# Fitting a minibinder to SpoVG

How can a small protein grip a surface that is partly oily and partly charged? The site considered here, on the putative septation protein SpoVG from Eubacteriales, mixes aromatic rings with acidic and basic side chains across strands, loops and a helix. A binder must cover the nonpolar patches without depriving their polar neighbors of partners.

Target sequence: MAKAQTQAAKQAAPEKTAEQNPVNYDVRIFNAKSSGTQRATASVNINGAFAVRGVKVLESNKGLFVAMPQYKVGSEYKDICFPCTKESREQFNAAVMKAYEQTLSQTHTQAEAPTPQRTQTMSGQSM

Starting minibinder, 79 residues: GEYYVNLELEITERQKEAMIELLKKHKAIYYNINEMYSEGDTSYYNFYFWIEDEDDLEILEEVEEEIERIIEELKEEEQ

Here is the predicted structure of the unmutated complex.
Amino acid sequence: MAKAQTQAAKQAAPEKTAEQNPVNYDVRIFNAKSSGTQRATASVNINGAFAVRGVKVLESNKGLFVAMPQYKVGSEYKDICFPCTKESREQFNAAVMKAYEQTLSQTHTQAEAPTPQRTQTMSGQSM
Amino acid sequence: GEYYVNLELEITERQKEAMIELLKKHKAIYYNINEMYSEGDTSYYNFYFWIEDEDDLEILEEVEEEIERIIEELKEEEQ
């Protein structure tokens, strides 16, 4: 294993510790909604190497939260997989929420951009 | 539609058991309790519960309040 070369790049930038080795989350958002209880479904690829599907953004009485895929036992549900440290949970949830918010902003930006109707009155004429 | 309560809790095993016993008394309630990590005699949980029928919203609110009482009361009993 060429771990020395992989870590040499990191160690050239003074000894990053585990808390300075950020996990990369590539989040894709589906069916984003700005209201209602189920705000989105997400998939998350972790470090380009592990994919989690069925993540949800849900509204509770205290605000939005991220729910992992789960399985049912009677009336009880349990997460199939989950970030198992405080830091990883915070990072995972923040990545999902950021992607959700960006998806909504892109929808609003597209609707409000001075797009063809304004460029058409201008392109020479304010559209 | 579904109506959710989500709480992040640092609780003991006895507090968790009391909360589950409460949740089980209400057939209308579904719940997810996921232990994230442990520290000493407490564990950190991402916890949420919900109902599927808006007619049961009062039950949801009552259960949330009672969970808060269980956490506070048993905290003192544990030590």

All structures and outcomes here are predictions from a model, with no experiment behind them. Each mutant is compared with the parent sequence, the best design up to that point. Mutations are always in the binder, and SpoVG residues are marked as the target's.

## 1. E8W+N32W+E64Q

Problem: Binder E8 forms a salt bridge with target R89, N32 hydrogen-bonds to target Q70 and D79, and E64 to target N61. What follows from E8W+N32W+E64Q?

Solution: Predicted affinity falls sharply, and the model cannot place the binder reliably. Bulky tryptophans probably suit these polar sites poorly, though no mutation can be blamed individually.

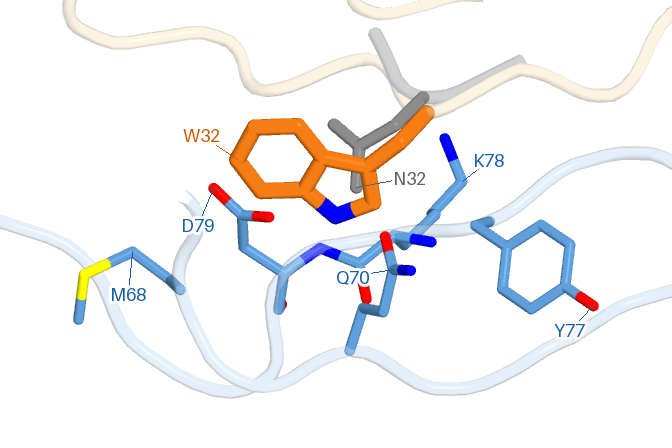
N32W overlaid on the parent's pose near target Q70, Y77 and D79, with the old side chain gray, the new one orange and target residues blue. The close-ups each come from a single predicted structure, whose polar contacts are dashed; the discussion ignores those that don't recur across predictions.

## 2. V5A+E35V+E64M

Problem: Binder V5 grazes target S60 and N61, E35 grazes target F82, and E64 hydrogen-bonds to target N61. How does V5A+E35V+E64M compare?

Solution: It is predicted to bind worse. M64 cannot keep the hydrogen bond, and binder E8 loses its salt bridge. A new bond from binder N6 to target S60 apparently fails to compensate.

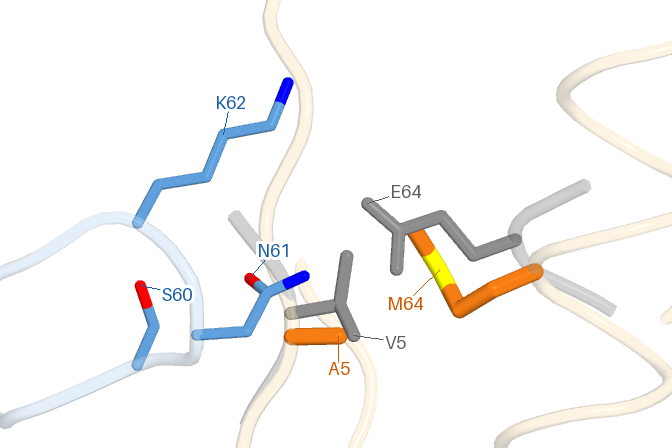
E64M and V5A beside target S60, N61 and K62.

## 3. I20K+K24R

Problem: Neither I20 nor K24, in the binder's first helix, has a steady target contact. What does I20K+K24R do?

Solution: Predicted affinity barely moves, so the parent sequence stays. K20 forms a salt bridge with target E76, while R24 finds no lasting partner. An exposed ion pair may gain little over contact with water.

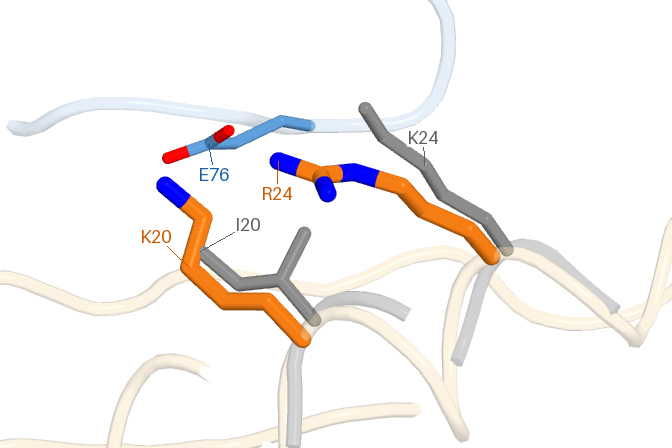
I20K and K24R with target E76.

## 4. Y31N+M36W

Problem: Binder Y31 rests against target S75 and E76 and pairs its backbone with target Y77, while M36 lies against target R89. How does Y31N+M36W fare?

Solution: The modelled interaction gets weaker. N31 keeps the backbone bond but loses the packing on target S75, perhaps because it is smaller. W36, despite its bulk, reaches no new partner.

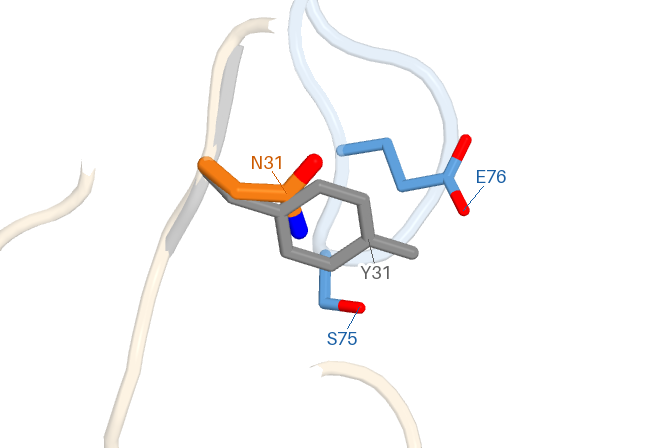
Y31N next to target S75 and E76.

## 5. N34D+E35K+Y48F

Problem: Binder N34 hydrogen-bonds to target D79 and contacts target F82, which E35 brushes. Binder Y48 covers target F65 and A67 and hydrogen-bonds to target Q70. What about N34D+E35K+Y48F?

Solution: Predicted affinity drops steeply, and the binder shifts. D34 bonds to the backbone of target D79 but brings two negative charges together. F48 lacks the hydroxyl that reached target Q70. Both changes plausibly hurt.

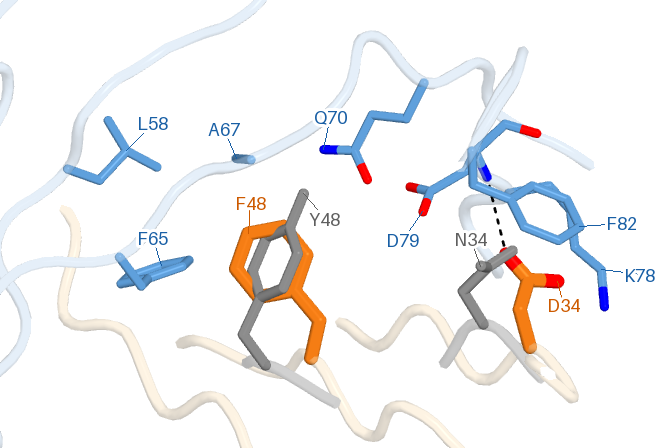
Y48F and N34D among target F65, A67, Q70, D79 and F82.

## 6. Y4D+Y31K+W50Q

Problem: Binder Y4 nestles among target T37, L58, S60 and F65, Y31 lies along target S75 and E76, and W50 meets target Y77. What is the effect of Y4D+Y31K+W50Q?

Solution: The mutant is predicted to bind far worse, with no dependable placement. Replacing these rings with polar side chains likely removes too much packing surface, although their separate contributions are unknown.

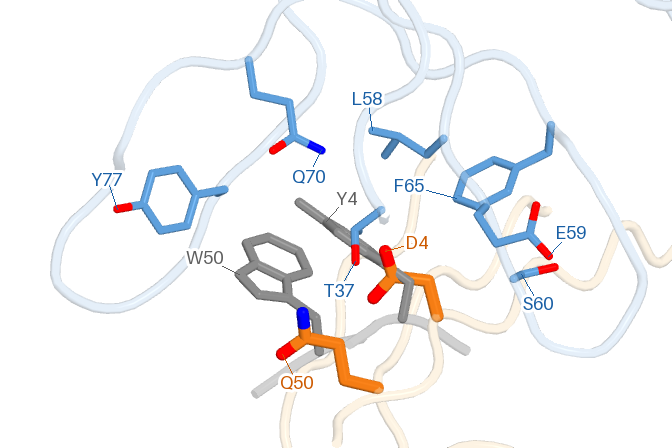
Y4D and W50Q with target T37, L58, S60, F65 and Y77.

## 7. E2L+E8N+Y31K

Problem: Binder E2 hydrogen-bonds to target T37 and Q38, E8 pairs with target R89, and Y31 contacts target S75 through Y77. Where does E2L+E8N+Y31K lead?

Solution: The modelled interaction becomes much weaker, and the binder's position is uncertain. Losing the charge at position 8 or the ring at 31 could be responsible.

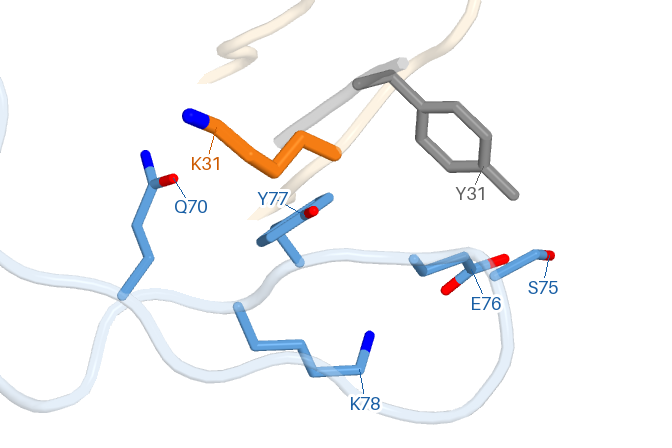
Y31K near target S75, E76 and Y77.

## 8. E2P+N6H+Y31F

Problem: Binder E2 bonds to target T37 and Q38, N6 touches target F65, and Y31 sits against target S75 and E76. What comes of E2P+N6H+Y31F?

Solution: Predicted affinity rises, and this mutant becomes the parent sequence. P2 keeps the backbone bond to target T37, and H6 still meets target F65. F31 retains the ring's packing and pairs its backbone with target S75 as well as Y77. Longer strand pairing may explain the gain, but all three mutations share the credit.

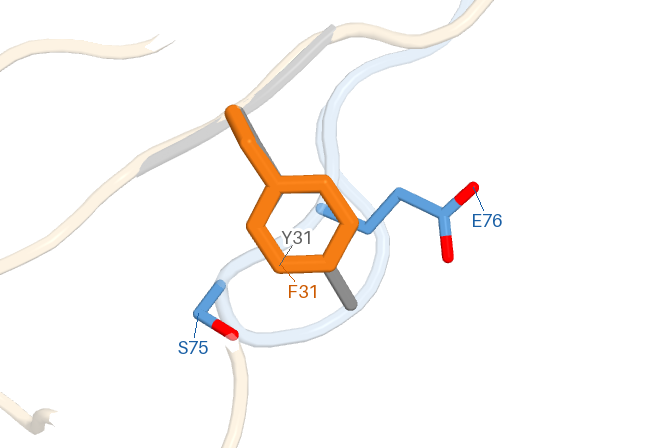
Y31F by target S75 and E76, with the old binder overlaid on the new pose.

## 9. Y4P+K24R+N34I

Problem: Binder Y4 packs around target L58 and F65 and pairs its backbone with target N61. Binder K24 skims target S75, and N34 bonds to target D79. How does Y4P+K24R+N34I compare?

Solution: It is predicted to bind much worse, and no trustworthy complex emerges. Proline removes both the aromatic ring and the backbone NH used in strand pairing, while isoleucine offers target D79 nothing polar. Either could be costly.

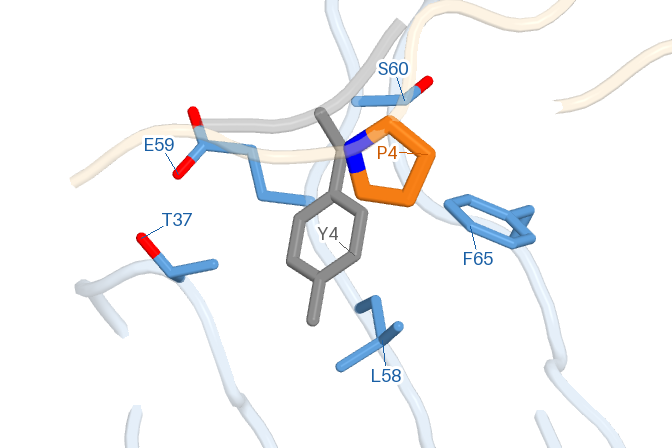
Y4P amid target T37, L58, S60 and F65.

## 10. H6M+Y30F+Y48L

Problem: Binder H6 and Y48 both touch target F65, Y48 also bonds to target Q70, and Y30 leans on target Y77. What does H6M+Y30F+Y48L do?

Solution: Predicted affinity falls a long way as the binder repositions. M6 and L48 still touch target F65, but the bond to target Q70 disappears and F30 has no steady contact. Binder E8 and F31 lose their holds on target R89 and S75, respectively. As in mutant 5, losing the Y48 hydroxyl may help unseat the binder.

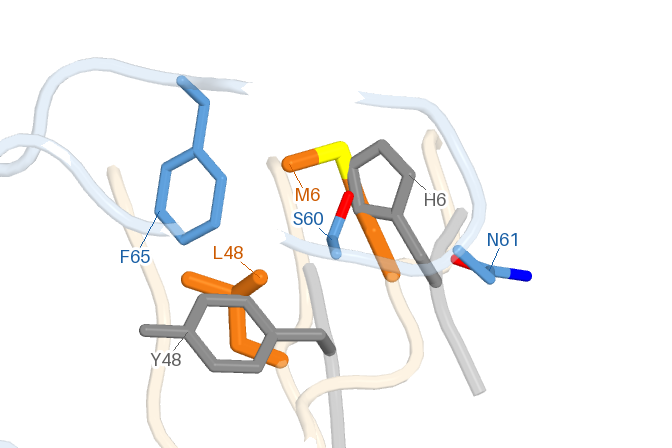
H6M and Y48L near target S60, N61 and F65, with the old binder overlaid on the new pose.

## 11. N34L+E35D

Problem: Binder N34 bonds to target D79 and fits against target F82, which E35 only brushes. What happens with N34L+E35D?

Solution: The modelled interaction weakens greatly. L34 loses both the bond and the close packing, while D35 remains peripheral. The likelier cause is a hydrocarbon side chain facing a carboxylate.

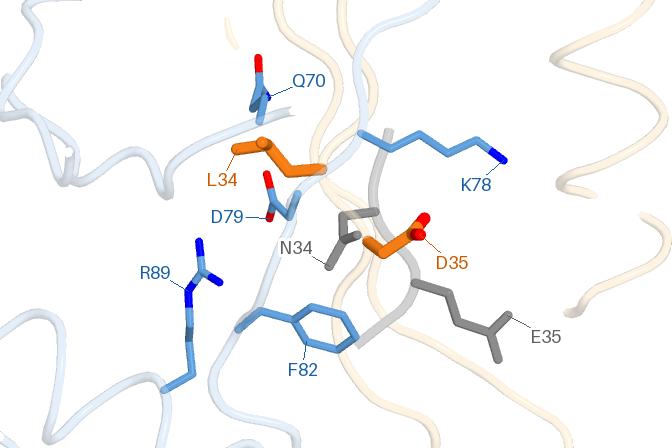
N34L and E35D around target D79, F82 and R89.

## 12. L7M+T12S

Problem: Binder L7 lies against target K62, and T12 sits in a loop with no steady target contact. How does L7M+T12S fare?

Solution: It is predicted to bind better and is carried forward. Neither new residue holds a steady contact, although binder Y30 now reaches target S75. The contacts do not clearly explain the gain.

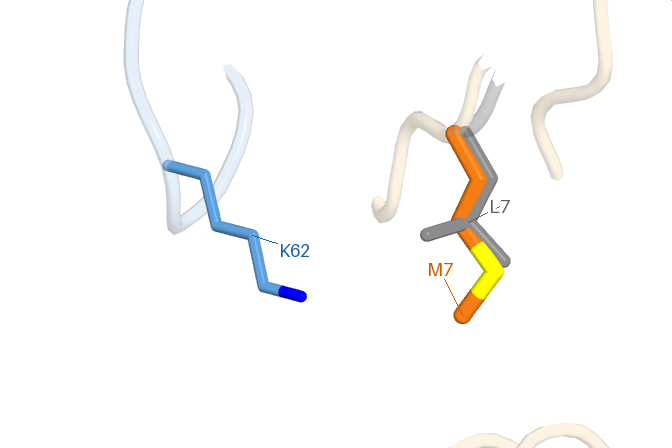
L7M beside target K62.

## 13. V5I+K24R+Y30R

Problem: Binder V5 grazes target S60 and N61, K24 grazes target S75, and Y30 rests on target S75 and Y77. What follows from V5I+K24R+Y30R?

Solution: Predicted affinity is about unchanged, and the parent sequence stands. I5 settles against target N61, and R24 pairs with target E76. R30 keeps contact with target Y77 but approaches the positive target K72, so gains and losses may cancel.

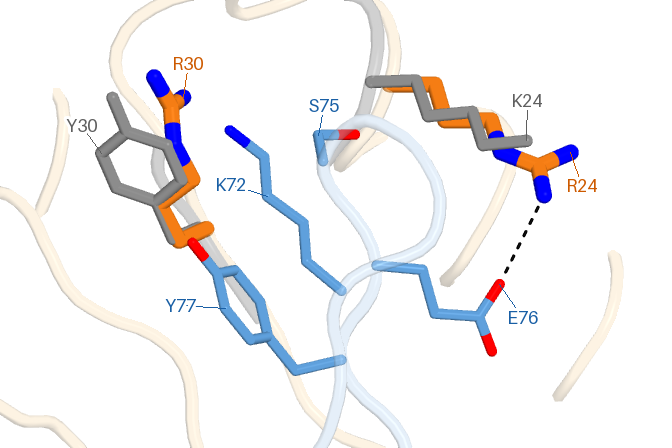
Y30R and K24R with target K72, S75, E76 and Y77.

## 14. I33L+N34Q+L60A

Problem: Binder I33 skims target Y77, N34 engages target D79 and F82, and L60 has no steady target contact. What about I33L+N34Q+L60A?

Solution: The modelled interaction holds level, so nothing is carried forward. Q34 fits against both target residues and bonds to the backbone of D79. A neutral amide seems acceptable here even when longer.

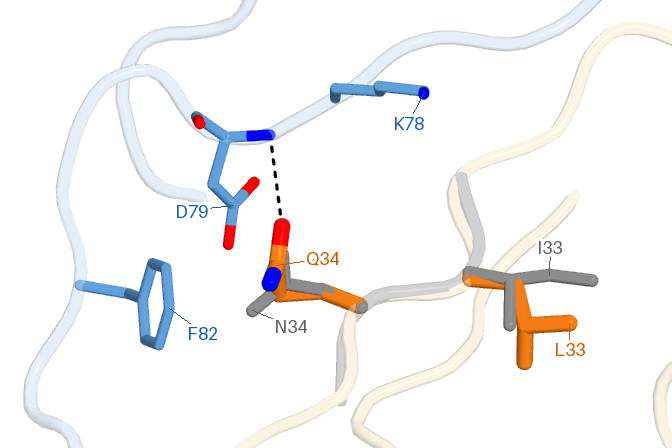
N34Q and I33L near target K78, D79 and F82.

## 15. I20K+K24R+M36Y

Problem: Binder I20 has no steady partner, K24 brushes target S75, and M36 lies against target R89. What is the effect of I20K+K24R+M36Y?

Solution: Predicted affinity rises, giving a new parent sequence. K20 and R24 both form salt bridges with target E76. Y36 spans target F82, K86 and R89, and binder Y44 also meets target K86. A ring can lie against both an aromatic neighbor and long basic side chains. Since I20K+K24R made little difference earlier, M36Y is the likeliest contributor, though that comparison involves a different parent.

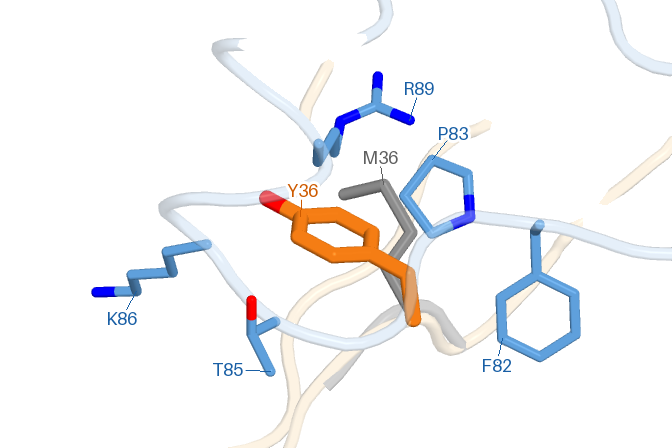
M36Y among target F82, K86 and R89.

## 16. Y30R+Y36L+E54R

Problem: Binder Y30 contacts target S75 and Y77, Y36 covers target F82, K86 and R89, and E54 has no steady target contact. How does Y30R+Y36L+E54R compare?

Solution: The mutant is predicted to bind worse. L36 and binder Y44 both lose touch with target K86, and R30 again sits near target K72. Because mutant 13 tolerated Y30R, leucine's shorter reach is the more probable cause.

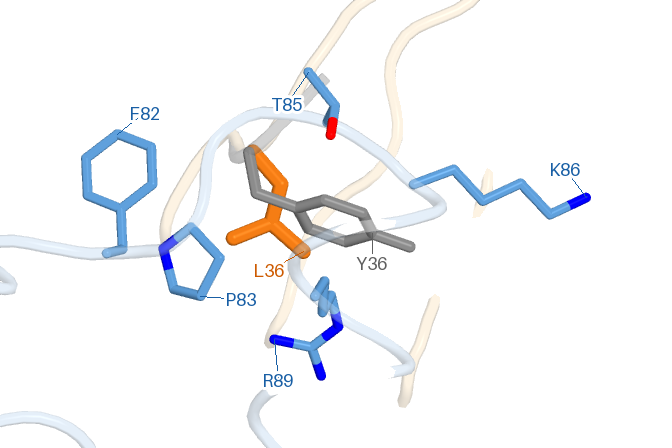
Y36L with target F82, K86 and R89.

## 17. N34A+N46F+E64K

Problem: Binder N34 bonds to target D79, N46 to target R89, and E64 to target N61. E64 now also forms a salt bridge with target K62. Where does N34A+N46F+E64K lead?

Solution: Predicted affinity plunges. All those polar links vanish, as do the salt bridges of binder E8 and E68. F46 turns to target F65, but its packing apparently cannot make up for them.

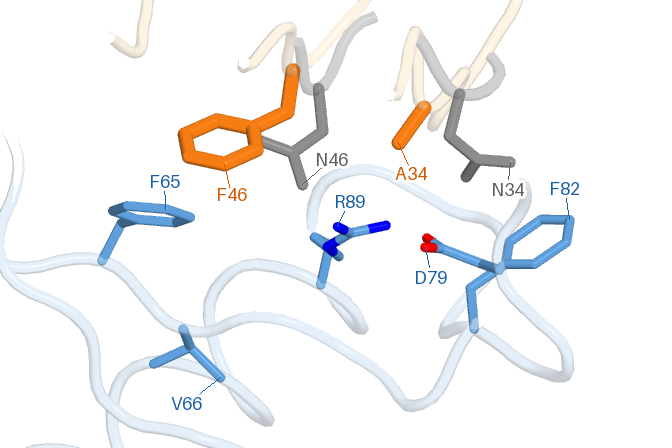
N46F and N34A near target F65, D79, F82 and R89.

## 18. F31R+N46D+E64H

Problem: Binder F31 pairs its backbone with target S75 and Y77, N46 bonds to target R89, and E64 holds target N61 and K62. What comes of F31R+N46D+E64H?

Solution: The modelled interaction gets weaker. D46 gains a salt bridge with target R89, but R31 loses target S75 and H64 merely brushes target N61. These losses probably outweigh the new ion pair.

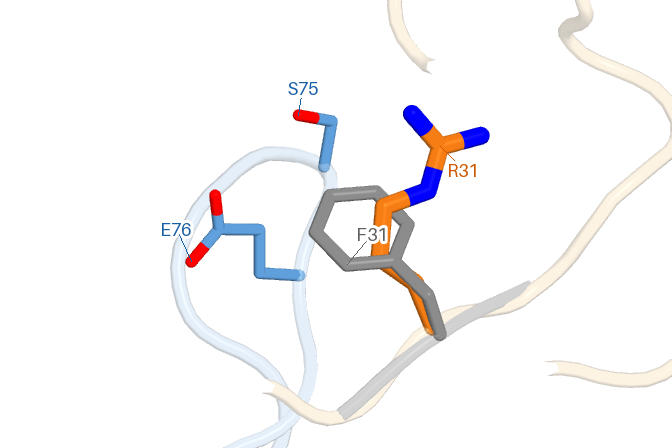
F31R alongside target S75 and E76.

## 19. Y30R+N34Q

Problem: Binder Y30 rests on target S75 and Y77, while N34 bonds to target D79 and touches target F82. What does Y30R+N34Q do?

Solution: It is predicted to bind about as well as the parent sequence, which is kept. R30 still meets target Y77. Q34 fits against target D79 and F82 without a hydrogen bond, suggesting that a snug, neutral polar group matters more than that particular bond.

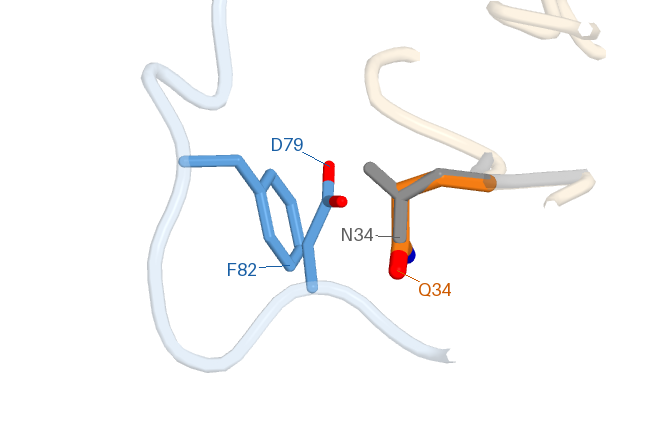
N34Q against target D79 and F82.

## What the predictions favor

The best design is mutant 15, which carries E2P+N6H+L7M+T12S+I20K+K24R+Y31F+M36Y. It has a confidently modelled interface and is predicted to bind far better than the starting design.

Final sequence: GPYYVHMELEISERQKEAMKELLRKHKAIYFNINEYYSEGDTSYYNFYFWIEDEDDLEILEEVEEEIERIIEELKEEEQ

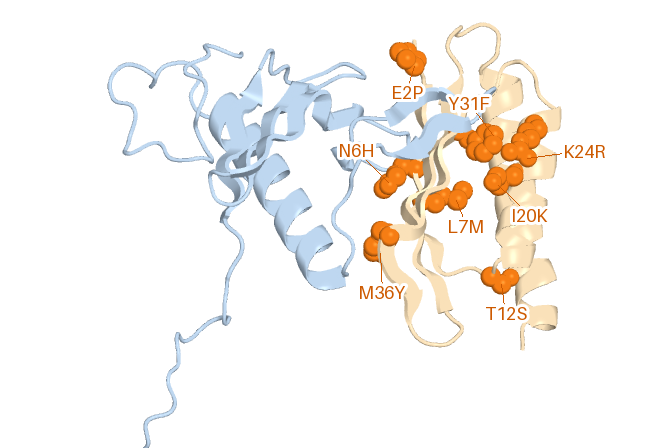
The final complex, with the target pale blue, the binder pale orange and side chains that differ from the start as orange spheres.

The predictions favor backbone pairing at binder positions 4 and 31, supported by aromatic side chains: tyrosine at 4 against target L58 and F65, and phenylalanine at 31 along target S75 and E76. Tyrosine also suits position 36, spanning target F82, K86 and R89, and position 48, where it covers target F65 and bonds to target Q70. Binder Y30 and W50 contact target Y77, though position 30 tolerates arginine.

Among the polar sites, the models favor asparagine or glutamine at binder position 34, facing target D79, and retain asparagines at 32 and 46. Glutamates at 8 and 64 complement target R89 and K62. Basic residues at 20 and 24 pair with target E76 but show little benefit by themselves.

The changes to avoid are acidic or hydrocarbon side chains at 34, loss of the rings at 4, 31 and 36 or the hydroxyl at 48, and removal of the acids at 8 and 64. Each was made alongside other mutations, so these preferences remain inferences from computed patterns.